The target is a Longin domain-containing protein from Plasmodium: MCDAVLLCRVSDGLTLVETNSETKNMSHKFELKKLCKKLETFPKLSTIASNQFNYHFLIDNGIAYIAVFPLSYPKKLAFLFLNDICKQFNEELMIQYGTHSIDYRSIIETIEKPYSFIKFGMLSAYIY

The starting design is a 63-residue minibinder: MLLNRVSIAPEGGTYEEWRRAIRSVLEIILNEPGITPEQRREARRGYRRNMRELREHFARAAQ

Folding the sequences together gives this model.
Amino acid sequence: MCDAVLLCRVSDGLTLVETNSETKNMSHKFELKKLCKKLETFPKLSTIASNQFNYHFLIDNGIAYIAVFPLSYPKKLAFLFLNDICKQFNEELMIQYGTHSIDYRSIIETIEKPYSFIKFGMLSAYIY
Amino acid sequence: MLLNRVSIAPEGGTYEEWRRAIRSVLEIILNEPGITPEQRREARRGYRRNMRELREHFARAAQ
């Protein structure tokens, strides 16, 4: 259904979460990571397509939620999927850090190591 | 694989936001290692198409 999901910090493109799909499409990941570094100026919801795939983006609170779908997959459903991933990720942040009213944007900006949230949310990408 | 088509989302975005997005896509493609002259020409055609569609979209929205 979904070929890949990537969550990144828009300020510098650091990867926060990435699917480990058995589909080893390195071309997807390379292009997505380069694109992550450009996303500060993108609209909140956007779609960019290649000849084979749609790359859908949702940008919220300094985080880009990126999903790769076949061209045939409806854009409305892809945006609903991204919305759900965004909600799930925010819930995981609440669980991990939510004993205080914390600005999660500030926490995300302090992360120094890529893939720090690899356990979050990636199973949910395959539910849909 | 070349990122060559940008879809304008109905829920928003300004002309300038989309213009910068379209430009960013072109820059990523043109800086890809090993890009061939044919791929470079395809990227520039995609850019022109995307910009035309952007202008048409906002021209219709102004009516």

The site on the target comprises a helix running through Phe30, Glu31 and Lys38, a loop from Phe42 to Lys44, and a strand from Leu45 to Ala49. The binder pairs its own short strand with the target's and lays its first helix alongside.

All structures here are computed, and every change in binding is a model's judgment of the interface rather than a measurement. Each mutant is built from, and compared with, the best design so far: the incumbent.

What does serine in place of the binder's Ala21 do?

Prediction: Computed binding goes down. Ala21, in the first helix, rests against the target's Phe42, and the mutant cannot be placed with confidence. A hydroxyl probably suits this greasy spot poorly.

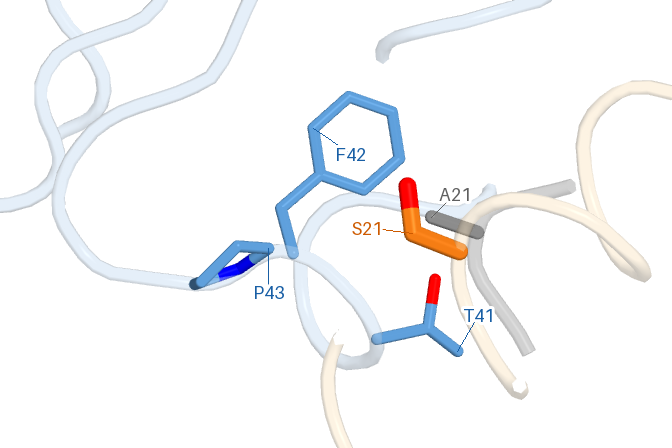
Serine in place of Ala21 near the target's Phe42, with the old side chain gray, the new one orange and target residues blue. These views use one predicted model apiece and draw its polar contacts as dashes; a bond that most other predictions lack is treated as absent in the text.

How about histidine in place of Leu2 and glutamine in place of Val6?

Prediction: This mutant is expected to be a weaker binder. Loop residue Leu2 and strand residue Val6 only graze the target, and no reliable pose emerges, so contacts don't explain the loss.

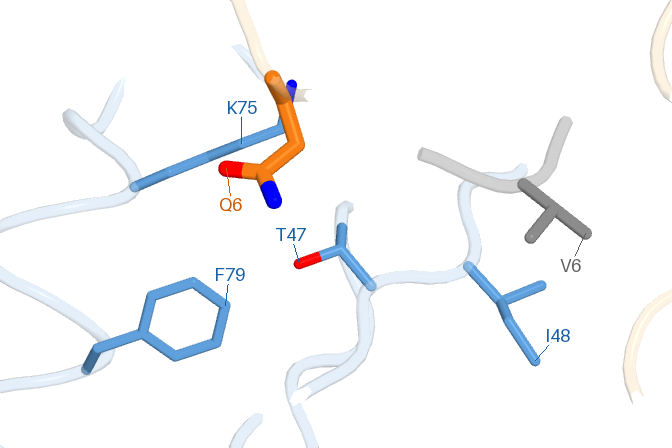
Glutamine in place of Val6, overlaid on the earlier pose, near the target's Thr47 and Ile48.

What happens with arginine in place of Glu32?

Prediction: Computed binding goes up sharply. Glu32, in the loop after the first helix, holds a negative charge close to the target's Glu31. Arginine replaces that likely repulsion with a salt bridge and also leans on the target's Phe30. This becomes the incumbent.

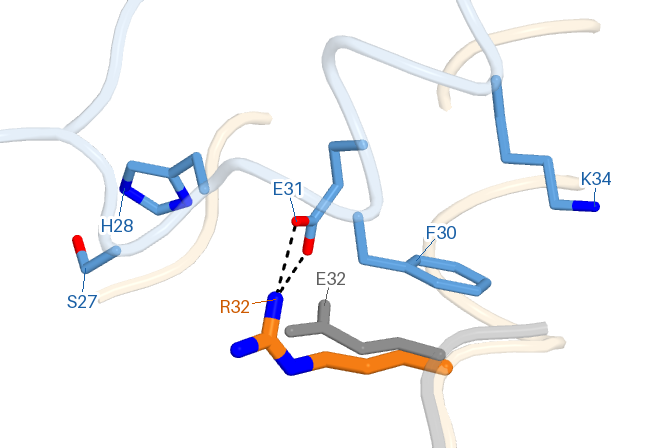
Arginine in place of Glu32, near the target's Phe30 and Glu31.

What about alanine in place of Met1 and valine in place of Asn4?

Prediction: Computed binding is about the same, so the incumbent stays. Met1 hardly engages the target, whereas Ala1 makes a backbone hydrogen bond to its Tyr55. Val4 adds contact with the target's Ser50, but the binder's Leu3 trades partners, perhaps offsetting these gains.

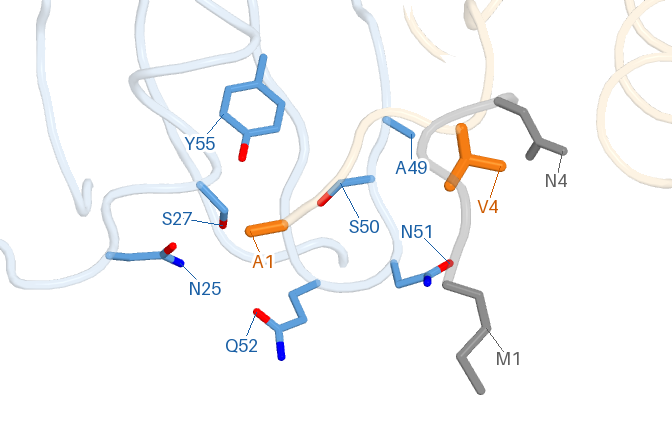
Alanine and valine in place of Met1 and Asn4 near the target's Ser50 and Tyr55, with the old binder overlaid on the new pose.

And valine in place of Asn4 alone?

Prediction: Again, predicted affinity hardly moves, and the substitution is set aside. Both residues pair with the target's Ala49 through the backbone, which may explain the tolerance.

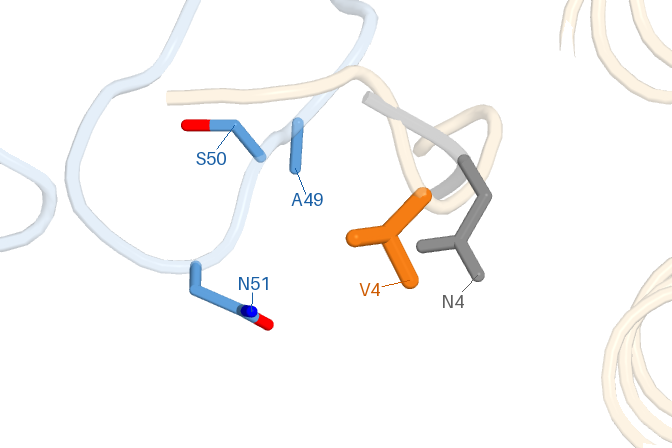
Valine in place of Asn4, near the target's Ala49 and Ser50.

What comes of tryptophan in place of Arg5 and glycine in place of Val6?

Prediction: The calculation strongly disfavors the pair. Arg5 pairs with the target's Ala49, Val6 makes only light contact, and the mutant has no dependable pose. Flexible glycine may loosen the strand, though tryptophan's bulk could also be responsible.

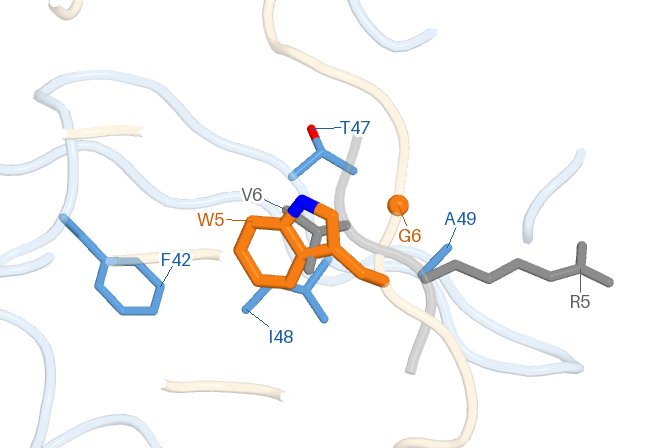
Tryptophan and glycine in place of Arg5 and Val6, near the target's Thr47, Ile48 and Ala49.

How does leucine in place of Asn4 fare with glutamate in place of Arg32?

Prediction: Computed binding drops steeply. The pose shifts and Leu4 reaches the target's Leu35, Ile48 and Ser50, but the backbone bond to its Ala49 and the salt bridge to its Glu31 disappear. Given the earlier result at position 32, glutamate is the likelier culprit.

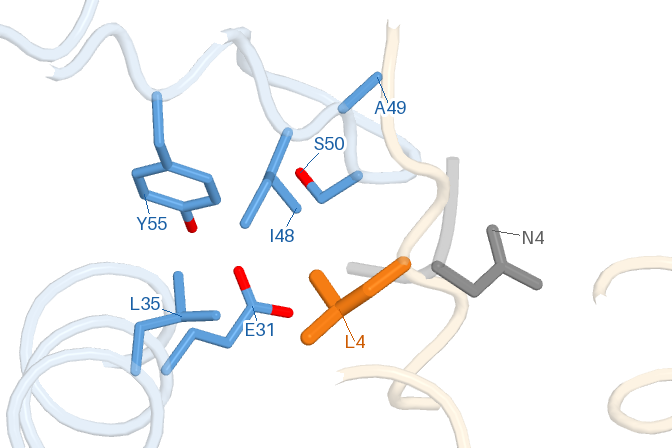
Leucine in place of Asn4, near the target's Leu35, Ile48 and Ser50.

What about leucine in place of Ala9 and proline in place of Ala21?

Prediction: A much weaker binder is expected. Both add contacts: loop residue Leu9 with the target's Leu45, Ser46 and Phe79, and Pro21 with its Pro43. Proline lacks the backbone hydrogen that a helix relies on, however, and that may outweigh the extra packing.

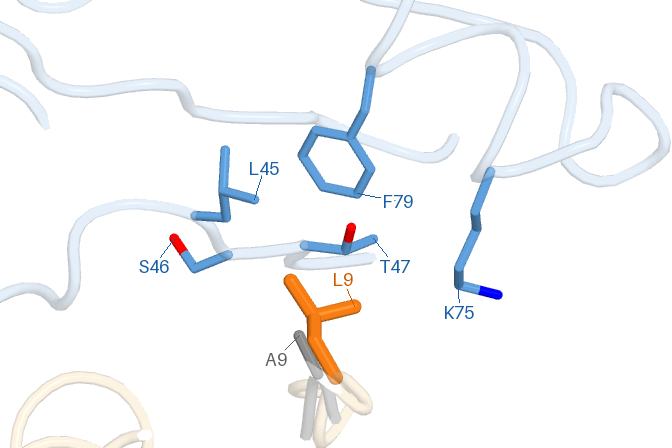
Leucine in place of Ala9, near the target's Leu45 and Phe79.

What follows from valine in place of Asn4 plus tyrosine in place of Trp18?

Prediction: The predicted affinity is higher, and both substitutions enter the incumbent. On the helix, Tyr18 keeps tryptophan's contacts with the target's Pro43 and Ser46 and adds a hydrogen bond to the backbone of its Leu45. The binder's Gly12 also gains backbone bonds to the target's Lys44 and Leu45. Since valine alone is neutral, tyrosine probably drives the gain.

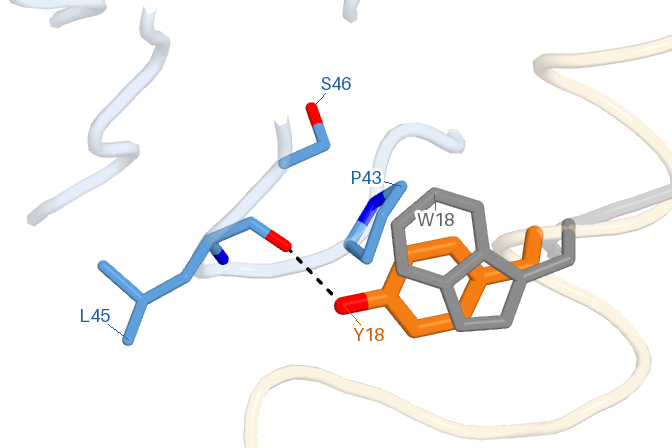
Tyrosine in place of Trp18, near the target's Pro43, Leu45 and Ser46.

What do asparagine in place of Val4 and glutamate in place of Arg32 do now?

Prediction: Computed binding goes far down. Asn4 regains its backbone bond to the target's Ala49, but Glu32 again faces the target's Glu31, and the binder's Gly12 loses its backbone bonds. Charge repulsion is the most plausible cause.

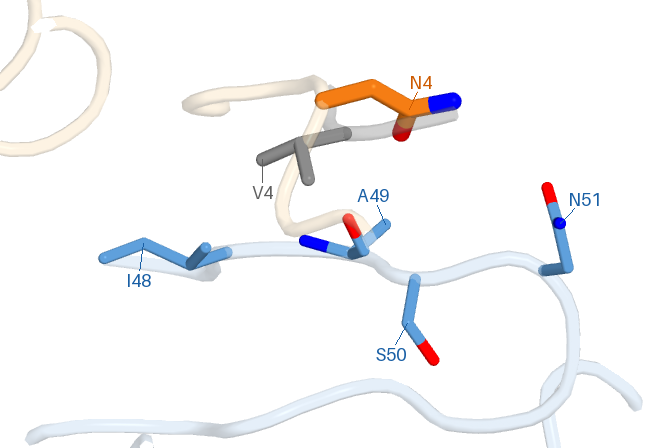
Asparagine in place of Val4, near the target's Ile48 and Ala49.

How about tyrosine in place of Gly12 and alanine in place of Glu17?

Prediction: This mutant is heavily disfavored by the calculation. Tyr12 lies against the target's Lys44 and Leu45 but loses the backbone bond to the latter, while Ala17 gives up the helix's contact from this position to the target's Phe42. The binder's loop may need glycine's flexibility, though either substitution could matter.

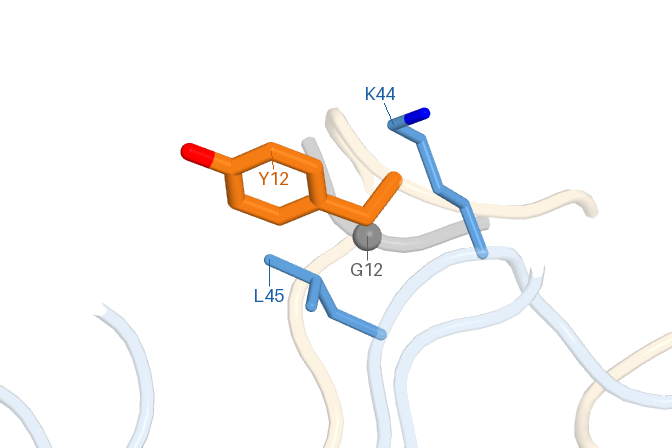
Tyrosine in place of Gly12, near the target's Lys44 and Leu45.

What happens with alanine in place of Met1 and leucine in place of Ala21?

Prediction: A stronger binder is expected, and it becomes the incumbent. Where Ala21 meets only the target's Phe42, Leu21 also reaches its Pro43 and Ile48. Ala1 largely gives up methionine's contact with the target's Ser50. Better filling of a hydrophobic patch by leucine is a reasonable explanation, although that substitution is not tested alone.

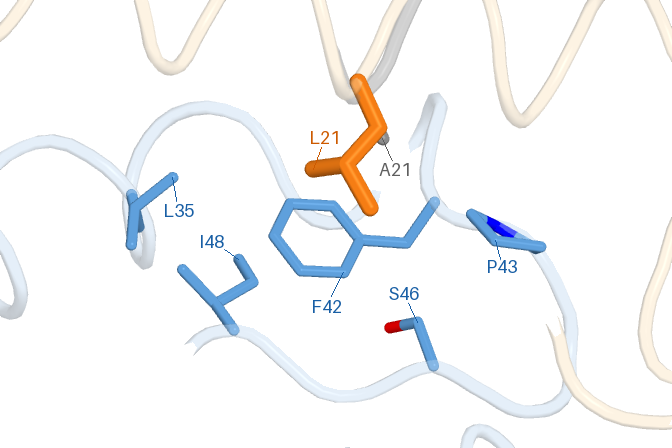
Leucine in place of Ala21, near the target's Phe42, Pro43 and Ile48.

What about proline in place of Ala9 and glycine in place of Glu11?

Prediction: Computed binding holds steady, and the incumbent stays. Pro9 keeps alanine's contacts with the target's Leu45 and Phe79 and adds its Ser46. Neither residue at loop position 11 makes lasting contact.

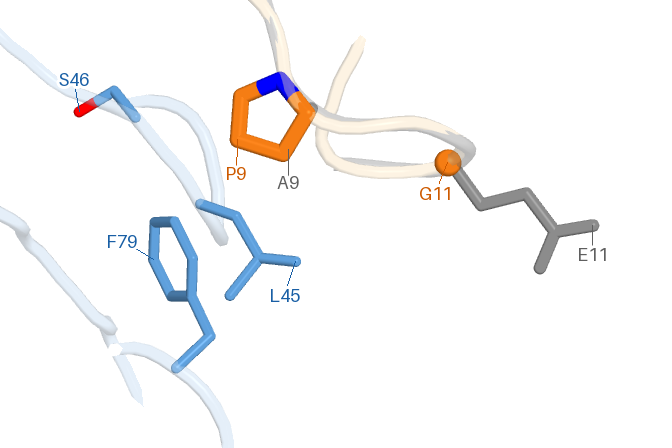
Proline and glycine in place of Ala9 and Glu11, with the target's Leu45, Ser46 and Phe79.

How do asparagine in place of Ala9 and methionine in place of Leu21 fare?

Prediction: The predicted affinity is much lower. Asn9 loses the target's Phe79, and Met21 exchanges the target's Ile48 for Ser46. Each gives up a hydrophobic partner, so both may contribute.

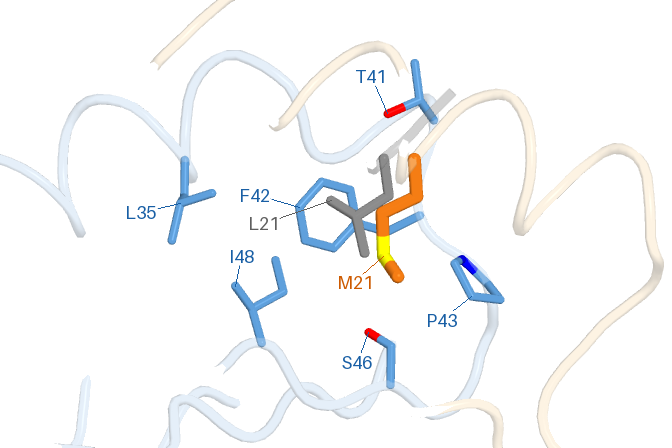
Methionine in place of Leu21, near the target's Phe42, Ser46 and Ile48.

And methionine in place of Ala9 with tyrosine in place of Glu17?

Prediction: Computed binding falls a long way. Met9 keeps alanine's partners, and Tyr17 extends from the target's Pro43 to its Thr41 and Phe42, while the binder's Tyr18 loses the target's Ser46. Crowding is possible, but the contacts don't explain so large a loss.

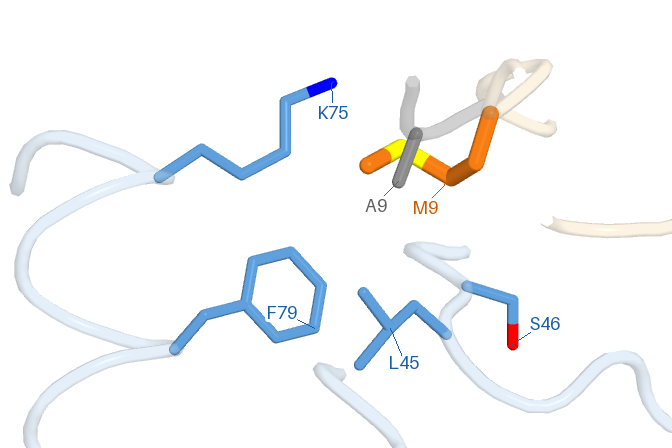
Methionine in place of Ala9, near the target's Leu45 and Phe79.

What comes of leucine in place of Arg20 and serine in place of Arg32?

Prediction: The calculation has no clear preference, so neither is kept. Ser32 loses the salt bridge to the target's Glu31, while helix residue Leu20 makes firmer contact with its Thr41. Either leucine compensates, or avoiding negative charge at position 32 matters more than the bridge itself.

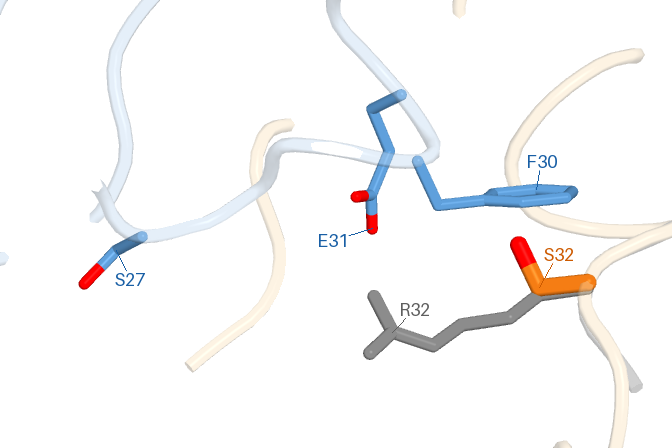
Serine in place of Arg32, near the target's Phe30 and Glu31.

What does alanine in place of both Leu2 and Ser24 do?

Prediction: The predicted affinity is essentially unchanged, and the incumbent remains. Position 2 skims the target either way, and on the helix Ala24 meets the target's Lys38 as serine does, suggesting the hydroxyl is dispensable.

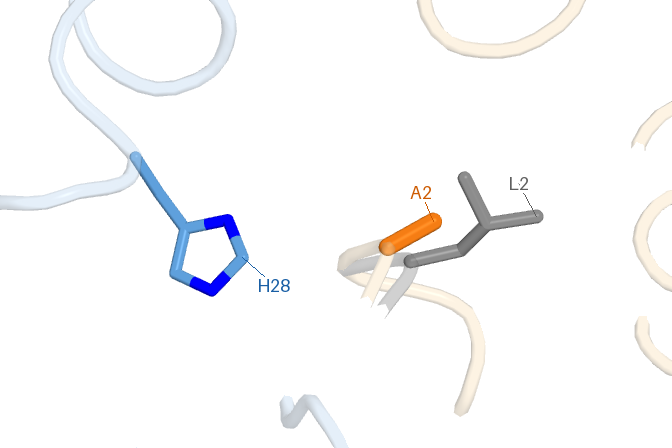
Alanine in place of Leu2, near the target's His28.

How about serine in place of Gly13?

Prediction: This is expected to be a far weaker binder. Gly13 only brushes the target's Pro43, whereas serine presses against it and hydrogen-bonds to the backbone of the target's Lys44. The binder's Leu3 loses some contacts, but it does so in neutral mutants too. Perhaps the loop needs a backbone shape that glycine adopts more easily.

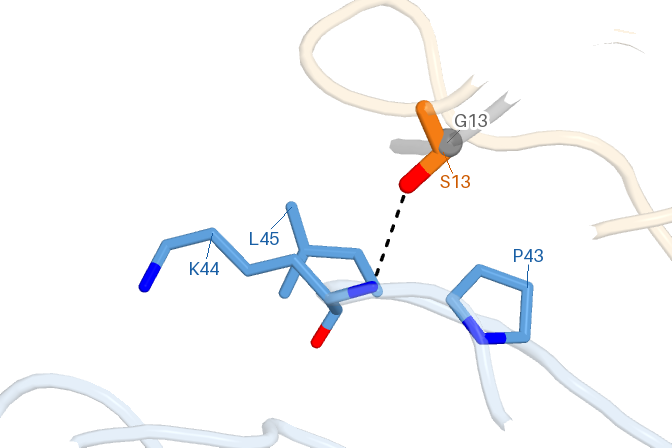
Serine in place of Gly13, near the target's Pro43 and Lys44.

What happens with methionine in place of Ala1 and histidine in place of Tyr18?

Prediction: Computed binding goes down sharply. Met1 picks up the target's His28 and Gln52. His18 retains the target's Pro43 but loses its Ser46 and the hydrogen bond to its Leu45. Earlier incumbents carry Met1, so the shorter histidine is the likelier cause.

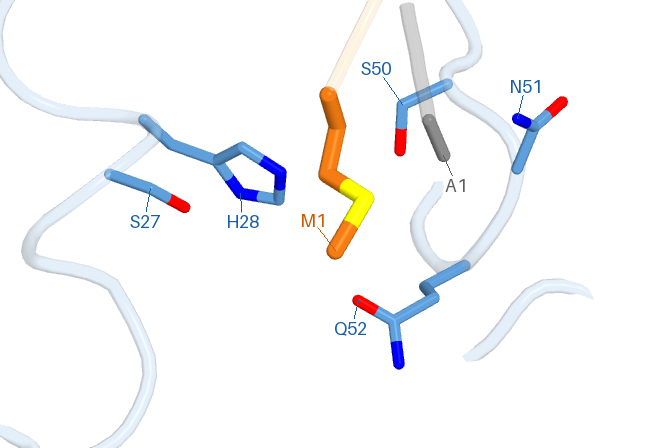
Methionine in place of Ala1, near the target's His28 and Gln52.

The best design overall carries Ala1, Val4, Tyr18, Leu21 and Arg32, with a confidently modelled interface and far higher predicted affinity than the start: ALLVRVSIAPEGGTYEEYRRLIRSVLEIILNRPGITPEQRREARRGYRRNMRELREHFARAAQ

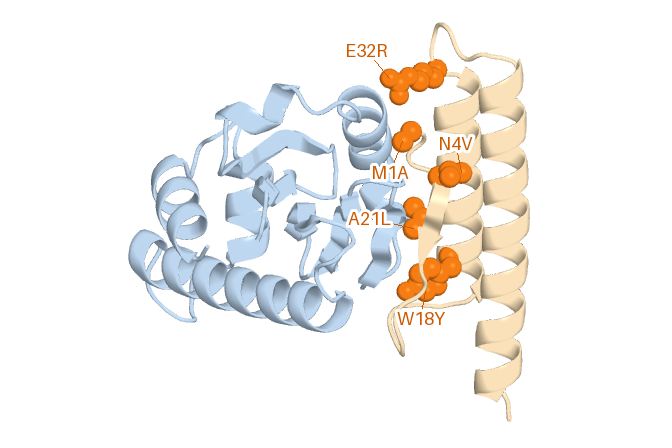
The final complex, with the target pale blue, the binder pale orange and side chains that differ from the start as orange spheres.

The predictions favor a binder whose strand pairs, through the backbone of positions 4, 5 and 7, with the target's Ala49 and Thr47, while its Leu3, Val25 and Ile28 cover the neighboring surface. On the helix, they favor tyrosine at 18, which both packs and hydrogen-bonds, and leucine at 21 against the target's Phe42, Pro43 and Ile48. In the loops, they favor a compact nonpolar residue at 9, glycines at 12 and 13, and arginine at 32 opposite the target's Glu31, though serine there is tolerated alongside Leu20.

The clearest things to avoid in the binder are negative charge at 32 and serine at 13 or 21. Paired substitutions also cast doubt on proline or methionine at 21, histidine at 18, larger residues at 9 and replacing Val6. Added contacts alone are a poor guide, since several mutants gain them and still lose computed binding.